Biochemist: The target is peptide-methionine (R)-S-oxide reductase, with this sequence: MVETPSWYKNIAKLSPLAYKVTQLSGTEEAFSSELYTNKRDGIYTCVVCNSSLFSSKHKYLSGTGWPSFYQTIDDTSVATNVDRKYGLTRTEVHCEKCKAHLGHVFDDGPRPTYLRYCINGVALRFVEN

The starting design is a 63-residue minibinder: DEEEREERLAMKFLEKKYGGNIEKVKKFFEMILEDLGDDDNPKQREMYKKHEKMRDKILKELQ

The predicted pose of the binder on its target:
Amino acid sequence: MVETPSWYKNIAKLSPLAYKVTQLSGTEEAFSSELYTNKRDGIYTCVVCNSSLFSSKHKYLSGTGWPSFYQTIDDTSVATNVDRKYGLTRTEVHCEKCKAHLGHVFDDGPRPTYLRYCINGVALRFVEN
Amino acid sequence: DEEEREERLAMKFLEKKYGGNIEKVKKFFEMILEDLGDDDNPKQREMYKKHEKMRDKILKELQ
Repeated sequence: MVETPSWYKNIAKLSPLAYKVTQLSGTEEAFSSELYTNKRDGIYTCVVCNSSLFSSKHKYLSGTGWPSFYQTIDDTSVATNVDRKYGLTRTEVHCEKCKAHLGHVFDDGPRPTYLRYCINGVALRFVEN
Repeated sequence: DEEEREERLAMKFLEKKYGGNIEKVKKFFEMILEDLGDDDNPKQREMYKKHEKMRDKILKELQ
């Protein structure tokens, strides 16, 4: 019998929007998350499994209406998948541990990386330092 | 169109957050443009110019 991951129970506790985003690859409406303008020092964790995903140190105000980061907290926190559908190519970003969909990464961000991790705020939980 | 929709959503957000206060809206866009920076990367510069245009449109509507 395959053991159920410890975070599995958290899926049932997700808001409808968090479920749609993390489990069904949905996207929240721009400017809808309170995390968009959050400037407090801390760590952004996966809403499903609580893995650390992004640091406030790498957050910037992108003007897009979604939380944006120019870097992940470390190189093992997220994984990517190239999505080529309907003539569009985007790089999907998901939690490495629980595979929750988070958003996409683009190459129009600021230095030092020039990356923009465009992340649904409903997929994140903020833990203040 | 999508650009107009994005501008309407941004306007609604700024009115809710700042009550139409022009100086706070100016500061909001100053922070965006400062964070995007003065870099030569073409795609980053395109984002920079997009937000300059959005700033100008929103400030004009608030005045």

How does it sit on the target?

Structural biologist: Its three helices lie against the target's loops. On helix 1, Arg5 forms a salt bridge with target Glu29, while Leu9, Ala10 and Phe13 gather around target Phe31. Helix 2 runs along target Tyr60 to Gly63. The following loop and helix 3 reach the target's Asp107 to Tyr114 stretch. All structures and outcomes here are computed predictions, with no binding measurements behind them.

Biochemist: The first trial is Ile32Tyr, in helix 2, where isoleucine rests on target Leu61 and Gly63. What happens?

Structural biologist: Predicted binding is much weaker, and the binder cannot be placed reliably. A phenol ring is probably too bulky for a spot so close to the target's backbone.

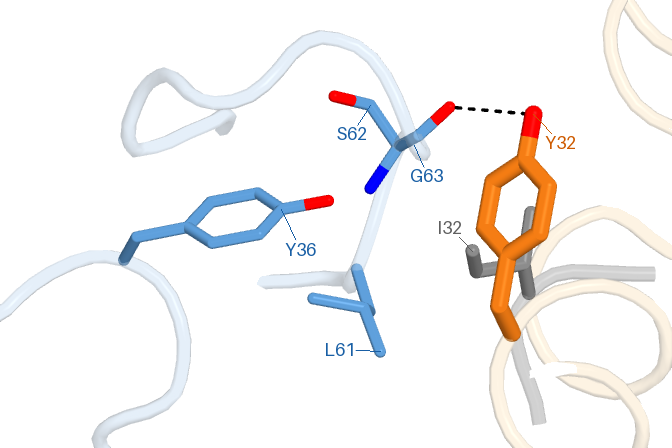
Ile32Tyr, with the old side chain gray, the new one orange, and target Tyr36, Leu61, Ser62 and Gly63 blue. Here and below, any dashes link polar atoms that lie close in one sampled model; some don't hold up in repeat predictions, and the text doesn't count them.

Biochemist: What about Asp38Gln, at a loop position with no steady hold on the target?

Structural biologist: It gives weaker predicted binding and an uncertain pose. Contacts don't explain this, though aspartate may help shape the binder's loop.

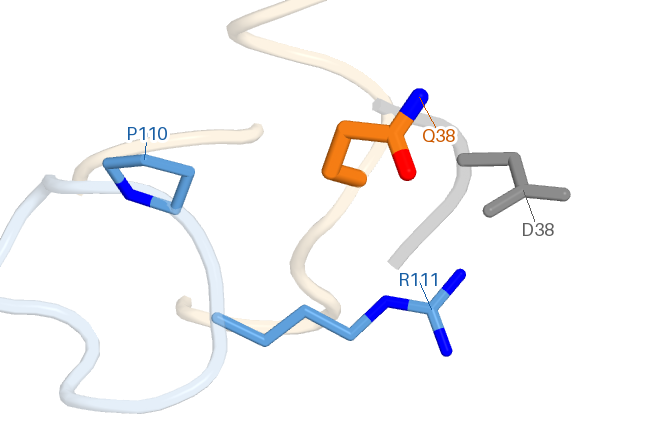
Asp38Gln overlaid on the parent pose, near target Pro110 and Arg111.

Biochemist: Leu9 in helix 1 touches target Glu29 and Phe31. How does Leu9Ile fare?

Structural biologist: Predicted binding is weaker. Isoleucine keeps only Phe31 of that pair. Some contacts appear elsewhere, but others go, including binder Phe13 against target Tyr36. Branching nearer the backbone may shift how the helix sits.

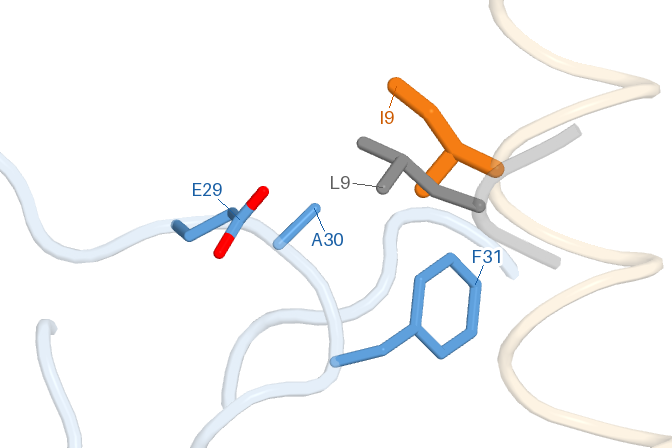
Leu9Ile beside target Glu29, Ala30 and Phe31.

Biochemist: And Leu9Tyr with Ile32Phe, putting rings at the sites facing target Phe31 and Leu61?

Structural biologist: The pair weakens predicted binding and leaves no dependable pose. Crowding is plausible, but I can't assign it to either mutation.

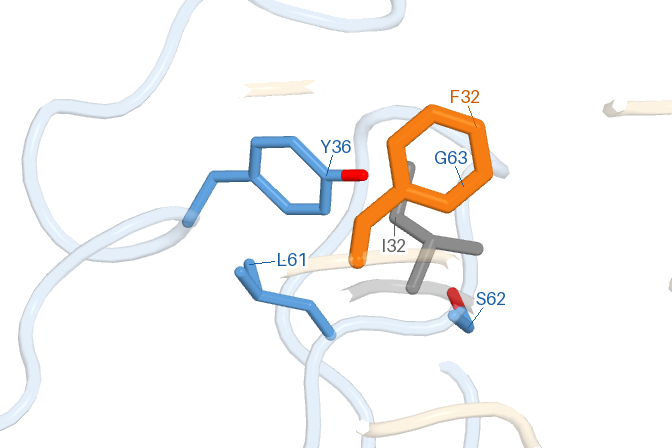
Ile32Phe among target Tyr36, Leu61, Ser62 and Gly63.

Biochemist: Phe28 in helix 2 lies against target Tyr36 and Leu61. What does Phe28Arg do?

Structural biologist: Binding is predicted to be much weaker, with the binder's placement unresolved. That largely nonpolar patch probably offers little to compensate for burying a charge.

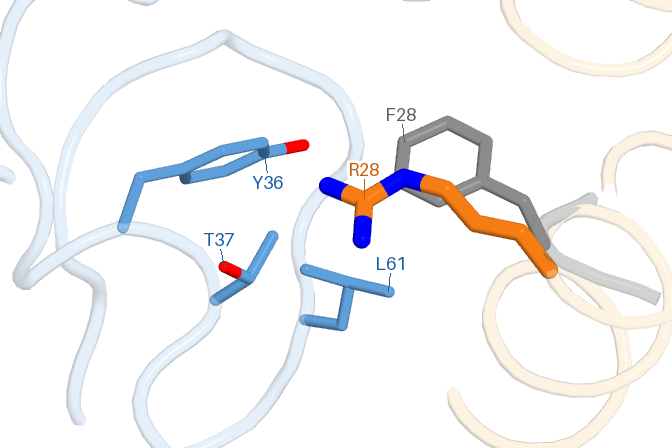
Phe28Arg overlaid on the parent pose, with target Tyr36, Thr37 and Leu61.

Biochemist: Phe13 in helix 1 spans target Phe31, Tyr36 and Thr37. What about Phe13Asp?

Structural biologist: Predicted binding is much weaker, and no trustworthy pose emerges. A short carboxylate presumably cannot replace the ring's packing, and stripping away its water is costly.

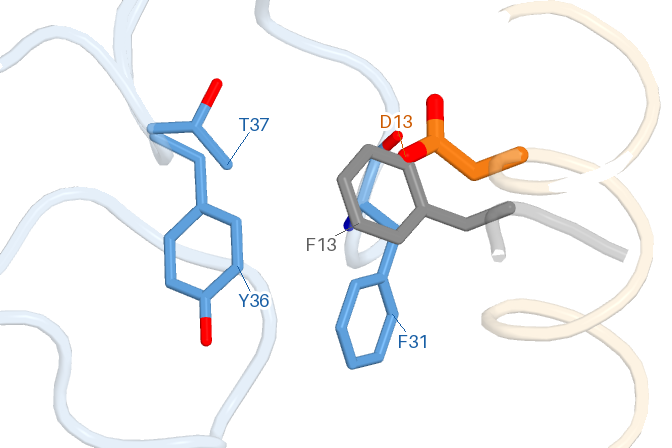
Phe13Asp facing target Phe31, Tyr36 and Thr37.

Biochemist: How does Phe13Gln do on the same patch?

Structural biologist: It comes out weaker in predicted binding. Glutamine hydrogen-bonds to target Glu29 and touches Phe31 and Ser32, but leaves Tyr36 and Thr37. The polar bond apparently doesn't repay the lost aromatic packing.

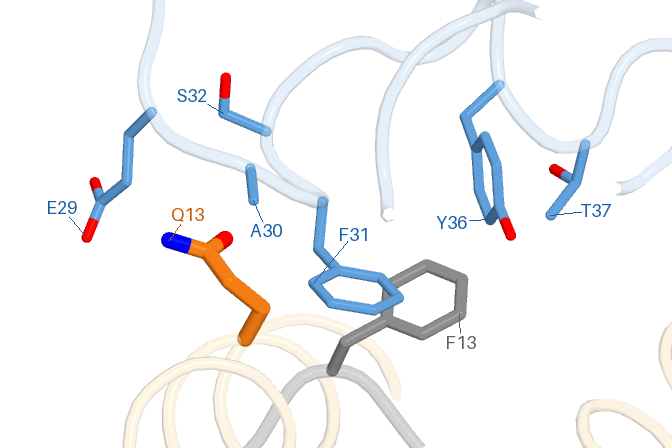
Phe13Gln with target Glu29, Phe31, Ser32, Tyr36 and Thr37.

Biochemist: And Phe13Val, swapping that ring for a small hydrophobic group?

Structural biologist: Again, predicted binding is weaker. Valine reaches only target Phe31. Together, these variants suggest that the position needs the ring's breadth as well as its nonpolar character.

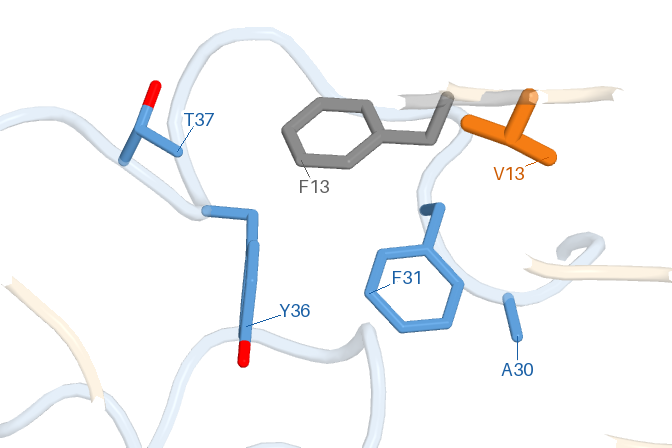
Phe13Val near target Ala30, Phe31, Tyr36 and Thr37.

Biochemist: Next, Ile32Phe comes with His51Leu. Binder Ile32 meets target Leu61 and Gly63, while His51, in helix 3, hydrogen-bonds to the target backbone at Ser62 and Gly63. What follows?

Structural biologist: Much weaker predicted binding, without a reliable pose. Leucine's side chain cannot make those bonds, and phenylalanine may crowd the same loop, but this trial doesn't separate the effects. The starting design remains the parent sequence.

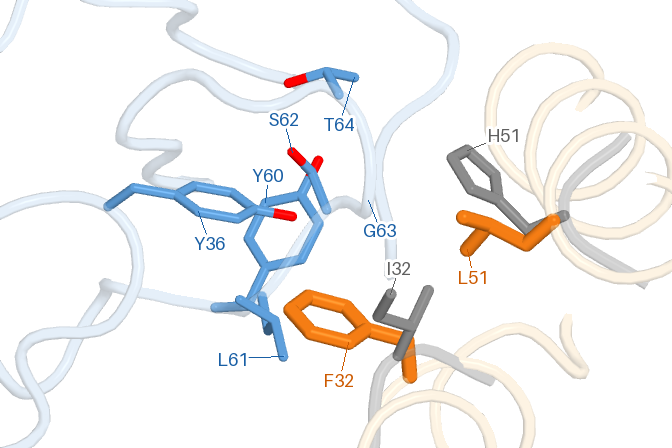
Ile32Phe and His51Leu overlaid on the parent pose, along target Tyr36 and Tyr60 to Thr64.

Biochemist: What about Glu6Thr with Asp35Asn? Glu6 in helix 1 grazes target Phe31. Asp35 in helix 2 leans on target Tyr60 and hydrogen-bonds to the backbone of Leu61.

Structural biologist: Predicted binding is much stronger, and both mutations enter the parent sequence. Each new residue keeps its predecessor's contacts. Elsewhere, binder Ile32 adds target Ser62, and binder Gln44 gains a hydrogen bond to the backbone of target Gly109. Removing two negative charges may make the interface cheaper to bury, though neither mutation can be credited alone.

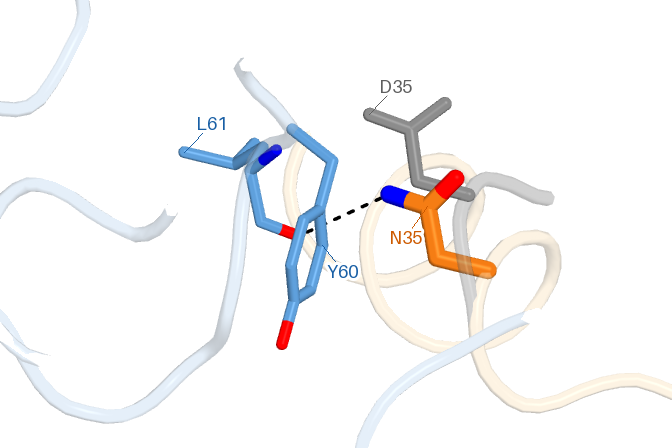
Asp35Asn beside target Tyr60 and Leu61.

Biochemist: Then comes Ile32Met with Lys43His. Binder Ile32 now covers target Leu61 to Gly63. Lys43, in helix 3, lies along target Asp107 and Asp108, forming a salt bridge with Asp107. How does that go?

Structural biologist: Against the new parent sequence, predicted binding is much weaker. Both replacements touch the same partners, but the salt bridge disappears, as do the hydrogen bonds from binder Asn35 and Gln44. Histidine is mostly uncharged, which could matter beside two aspartates, though methionine may contribute too.

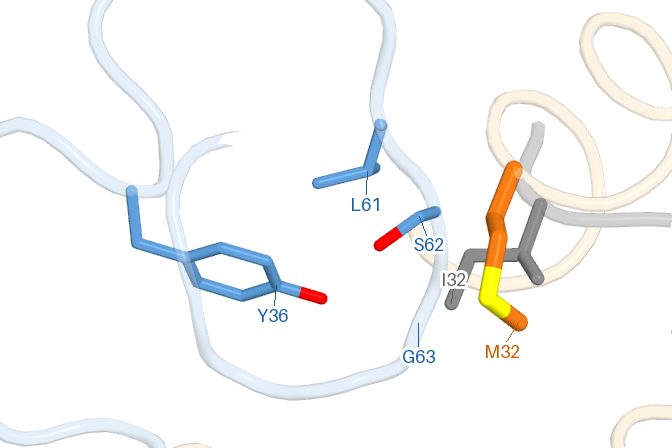
Ile32Met with target Tyr36, Leu61, Ser62 and Gly63.

Biochemist: Lys16 in helix 1 has no consistent target contact. What does Lys16Arg do?

Structural biologist: Predicted binding is essentially unchanged. Arginine keeps the charge and only brushes target Phe31, probably too lightly to matter. The parent sequence keeps lysine.

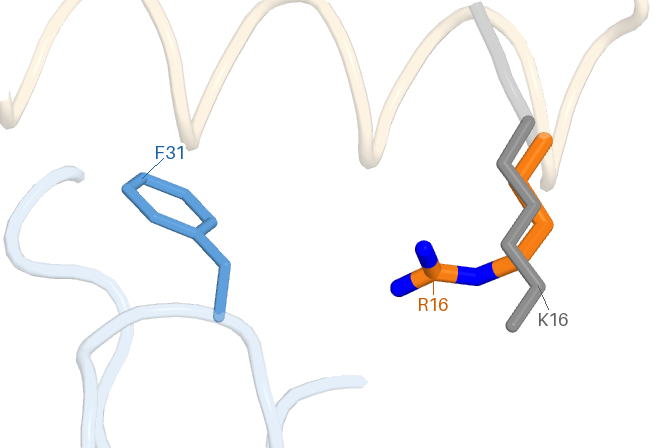
Lys16Arg near target Phe31.

Biochemist: And Gln44Ala in helix 3, where glutamine hydrogen-bonds to the backbone of target Gly109?

Structural biologist: Predicted binding is stronger, so alanine joins the parent sequence. It only skims target Asp108 and Gly109, while binder Met54 now meets target Gly63. A small, helix-favoring residue may let helix 3 settle better, outweighing the lost bond.

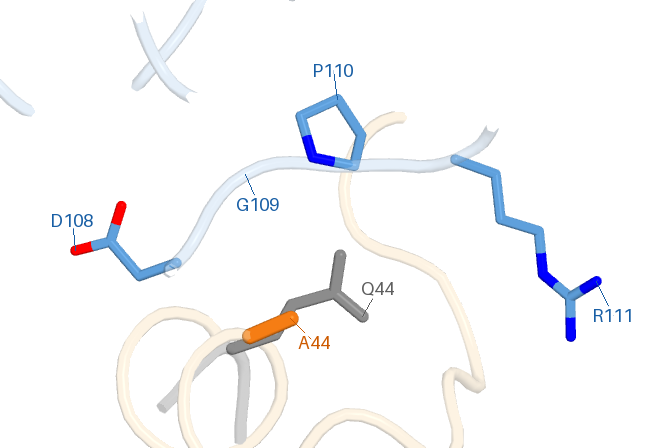
Gln44Ala beside target Asp108, Gly109, Pro110 and Arg111.

Biochemist: Met54Thr changes that helix 3 residue resting on target Gly63. What is the result?

Structural biologist: The mutation weakens predicted binding. Threonine makes no lasting contact, and binder His51 switches its hydrogen bond from target Gly63 to Ser62. Shorter reach or threonine's poorer fit to a helix could be responsible.

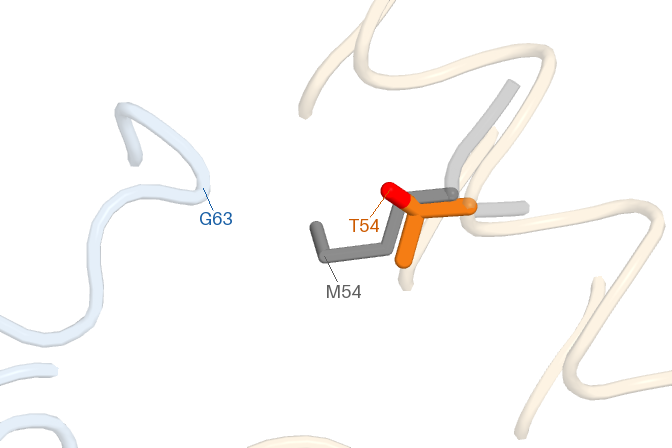
Met54Thr near target Gly63.

Biochemist: What about Phe28Tyr, at the ring lying on target Tyr36 and Leu61?

Structural biologist: Predicted binding stays about level, and the parent sequence keeps phenylalanine. Tyrosine preserves the packing and hydrogen-bonds to target Tyr36, while binder Met54 loses target Gly63. Those changes may offset each other, or the ring may simply be what counts.

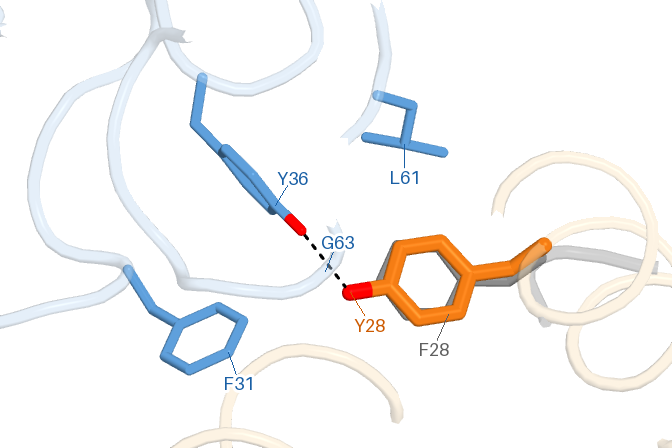
Phe28Tyr among target Phe31, Tyr36, Leu61 and Gly63.

Biochemist: How about Ala10Asn with Asp38Asn? Ala10 in helix 1 sits against target Phe31, and Asp38 in the loop now lightly touches target Arg111.

Structural biologist: Binding is predicted to be much weaker, and the pose becomes uncertain. Asparagine may be too large and polar for alanine's spot, but losing Asp38 was also unfavorable earlier, so either could be the cause.

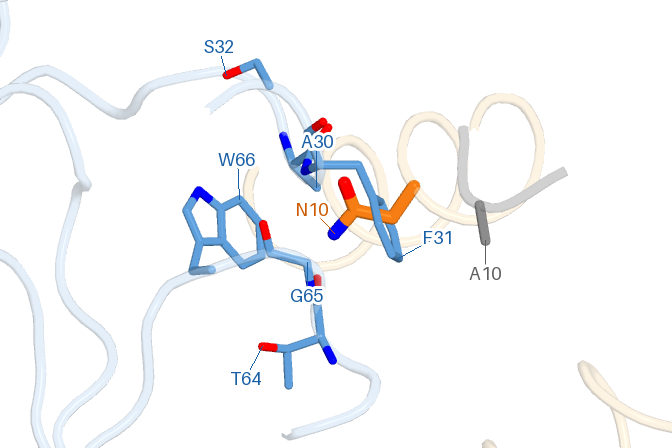
Ala10Asn overlaid on the parent pose, near target Ala30 to Ser32 and Thr64 to Trp66.

Biochemist: Lys43Ile replaces the lysine paired with target Asp107. What does it do alone?

Structural biologist: It makes predicted binding much weaker. Isoleucine still touches target Asp107 and Asp108 but forms no salt bridge, and binder Asn41 loses its hydrogen bond to the Asp107 backbone. Alongside the histidine variant, this suggests that positive charge matters here.

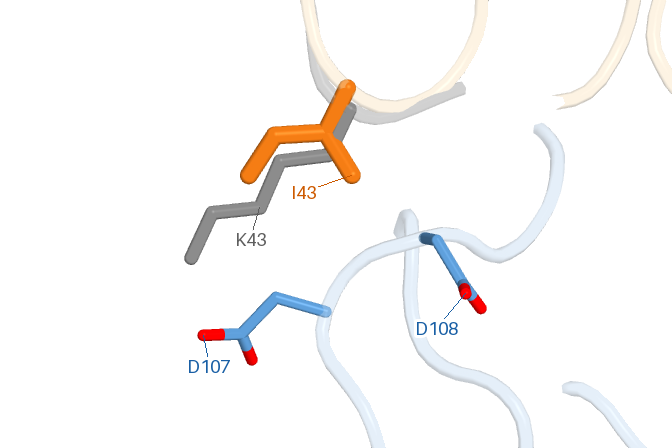
Lys43Ile facing target Asp107 and Asp108.

Biochemist: And Thr6Leu in helix 1, where threonine scarcely reaches target Phe31?

Structural biologist: Predicted binding is much weaker. Leucine does settle against Phe31, and binder Asp40 gains a salt bridge with target Arg111, while binder Met54 loses target Gly63. These contacts don't explain so large a drop.

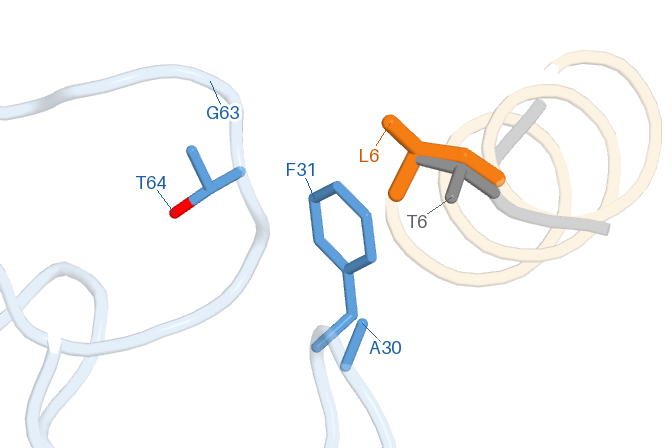
Thr6Leu with target Ala30, Phe31, Gly63 and Thr64.

Biochemist: Where does that leave the parent sequence?

Structural biologist: The best design overall carries Glu6Thr, Asp35Asn and Gln44Ala. Its interface is confidently modelled, and its predicted binding is much stronger than the starting design's. Its sequence is: DEEERTERLAMKFLEKKYGGNIEKVKKFFEMILENLGDDDNPKAREMYKKHEKMRDKILKELQ

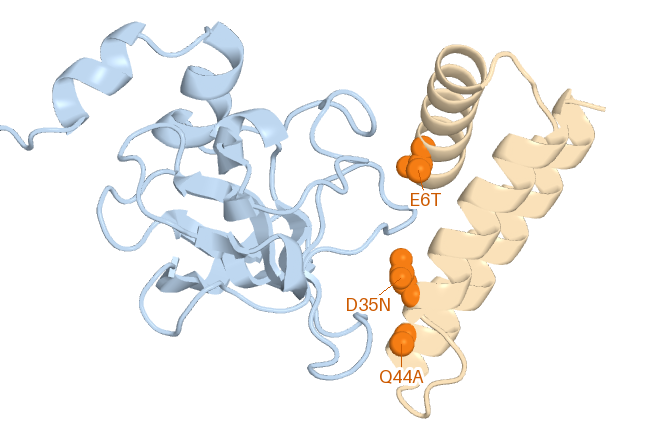
The final complex, with the target pale blue, the binder pale orange, and the side chains from Glu6Thr, Asp35Asn and Gln44Ala as orange spheres.

Biochemist: So what does this target want from a binder?

Structural biologist: The predictions favor aromatic rings over the target's Phe31, Tyr36 and Leu61: phenylalanine at binder position 13, and phenylalanine or tyrosine at 28. They favor leucine at 9, isoleucine at 32, methionine at 54, and a positive lysine at 43 opposite target Asp107. Small alanine suits 44, and neutral Thr6 and Asn35 are favored as a pair. Binder Ala10 and His51 look worth keeping, though neither changes alone in these trials.

The predictions argue against charged replacements for those rings, smaller residues at 13, a bulky ring at 32, leucine at 6, and giving up Asp38 or Lys43. An added contact is no guarantee of stronger predicted binding, so judge each side chain by how the whole interface responds.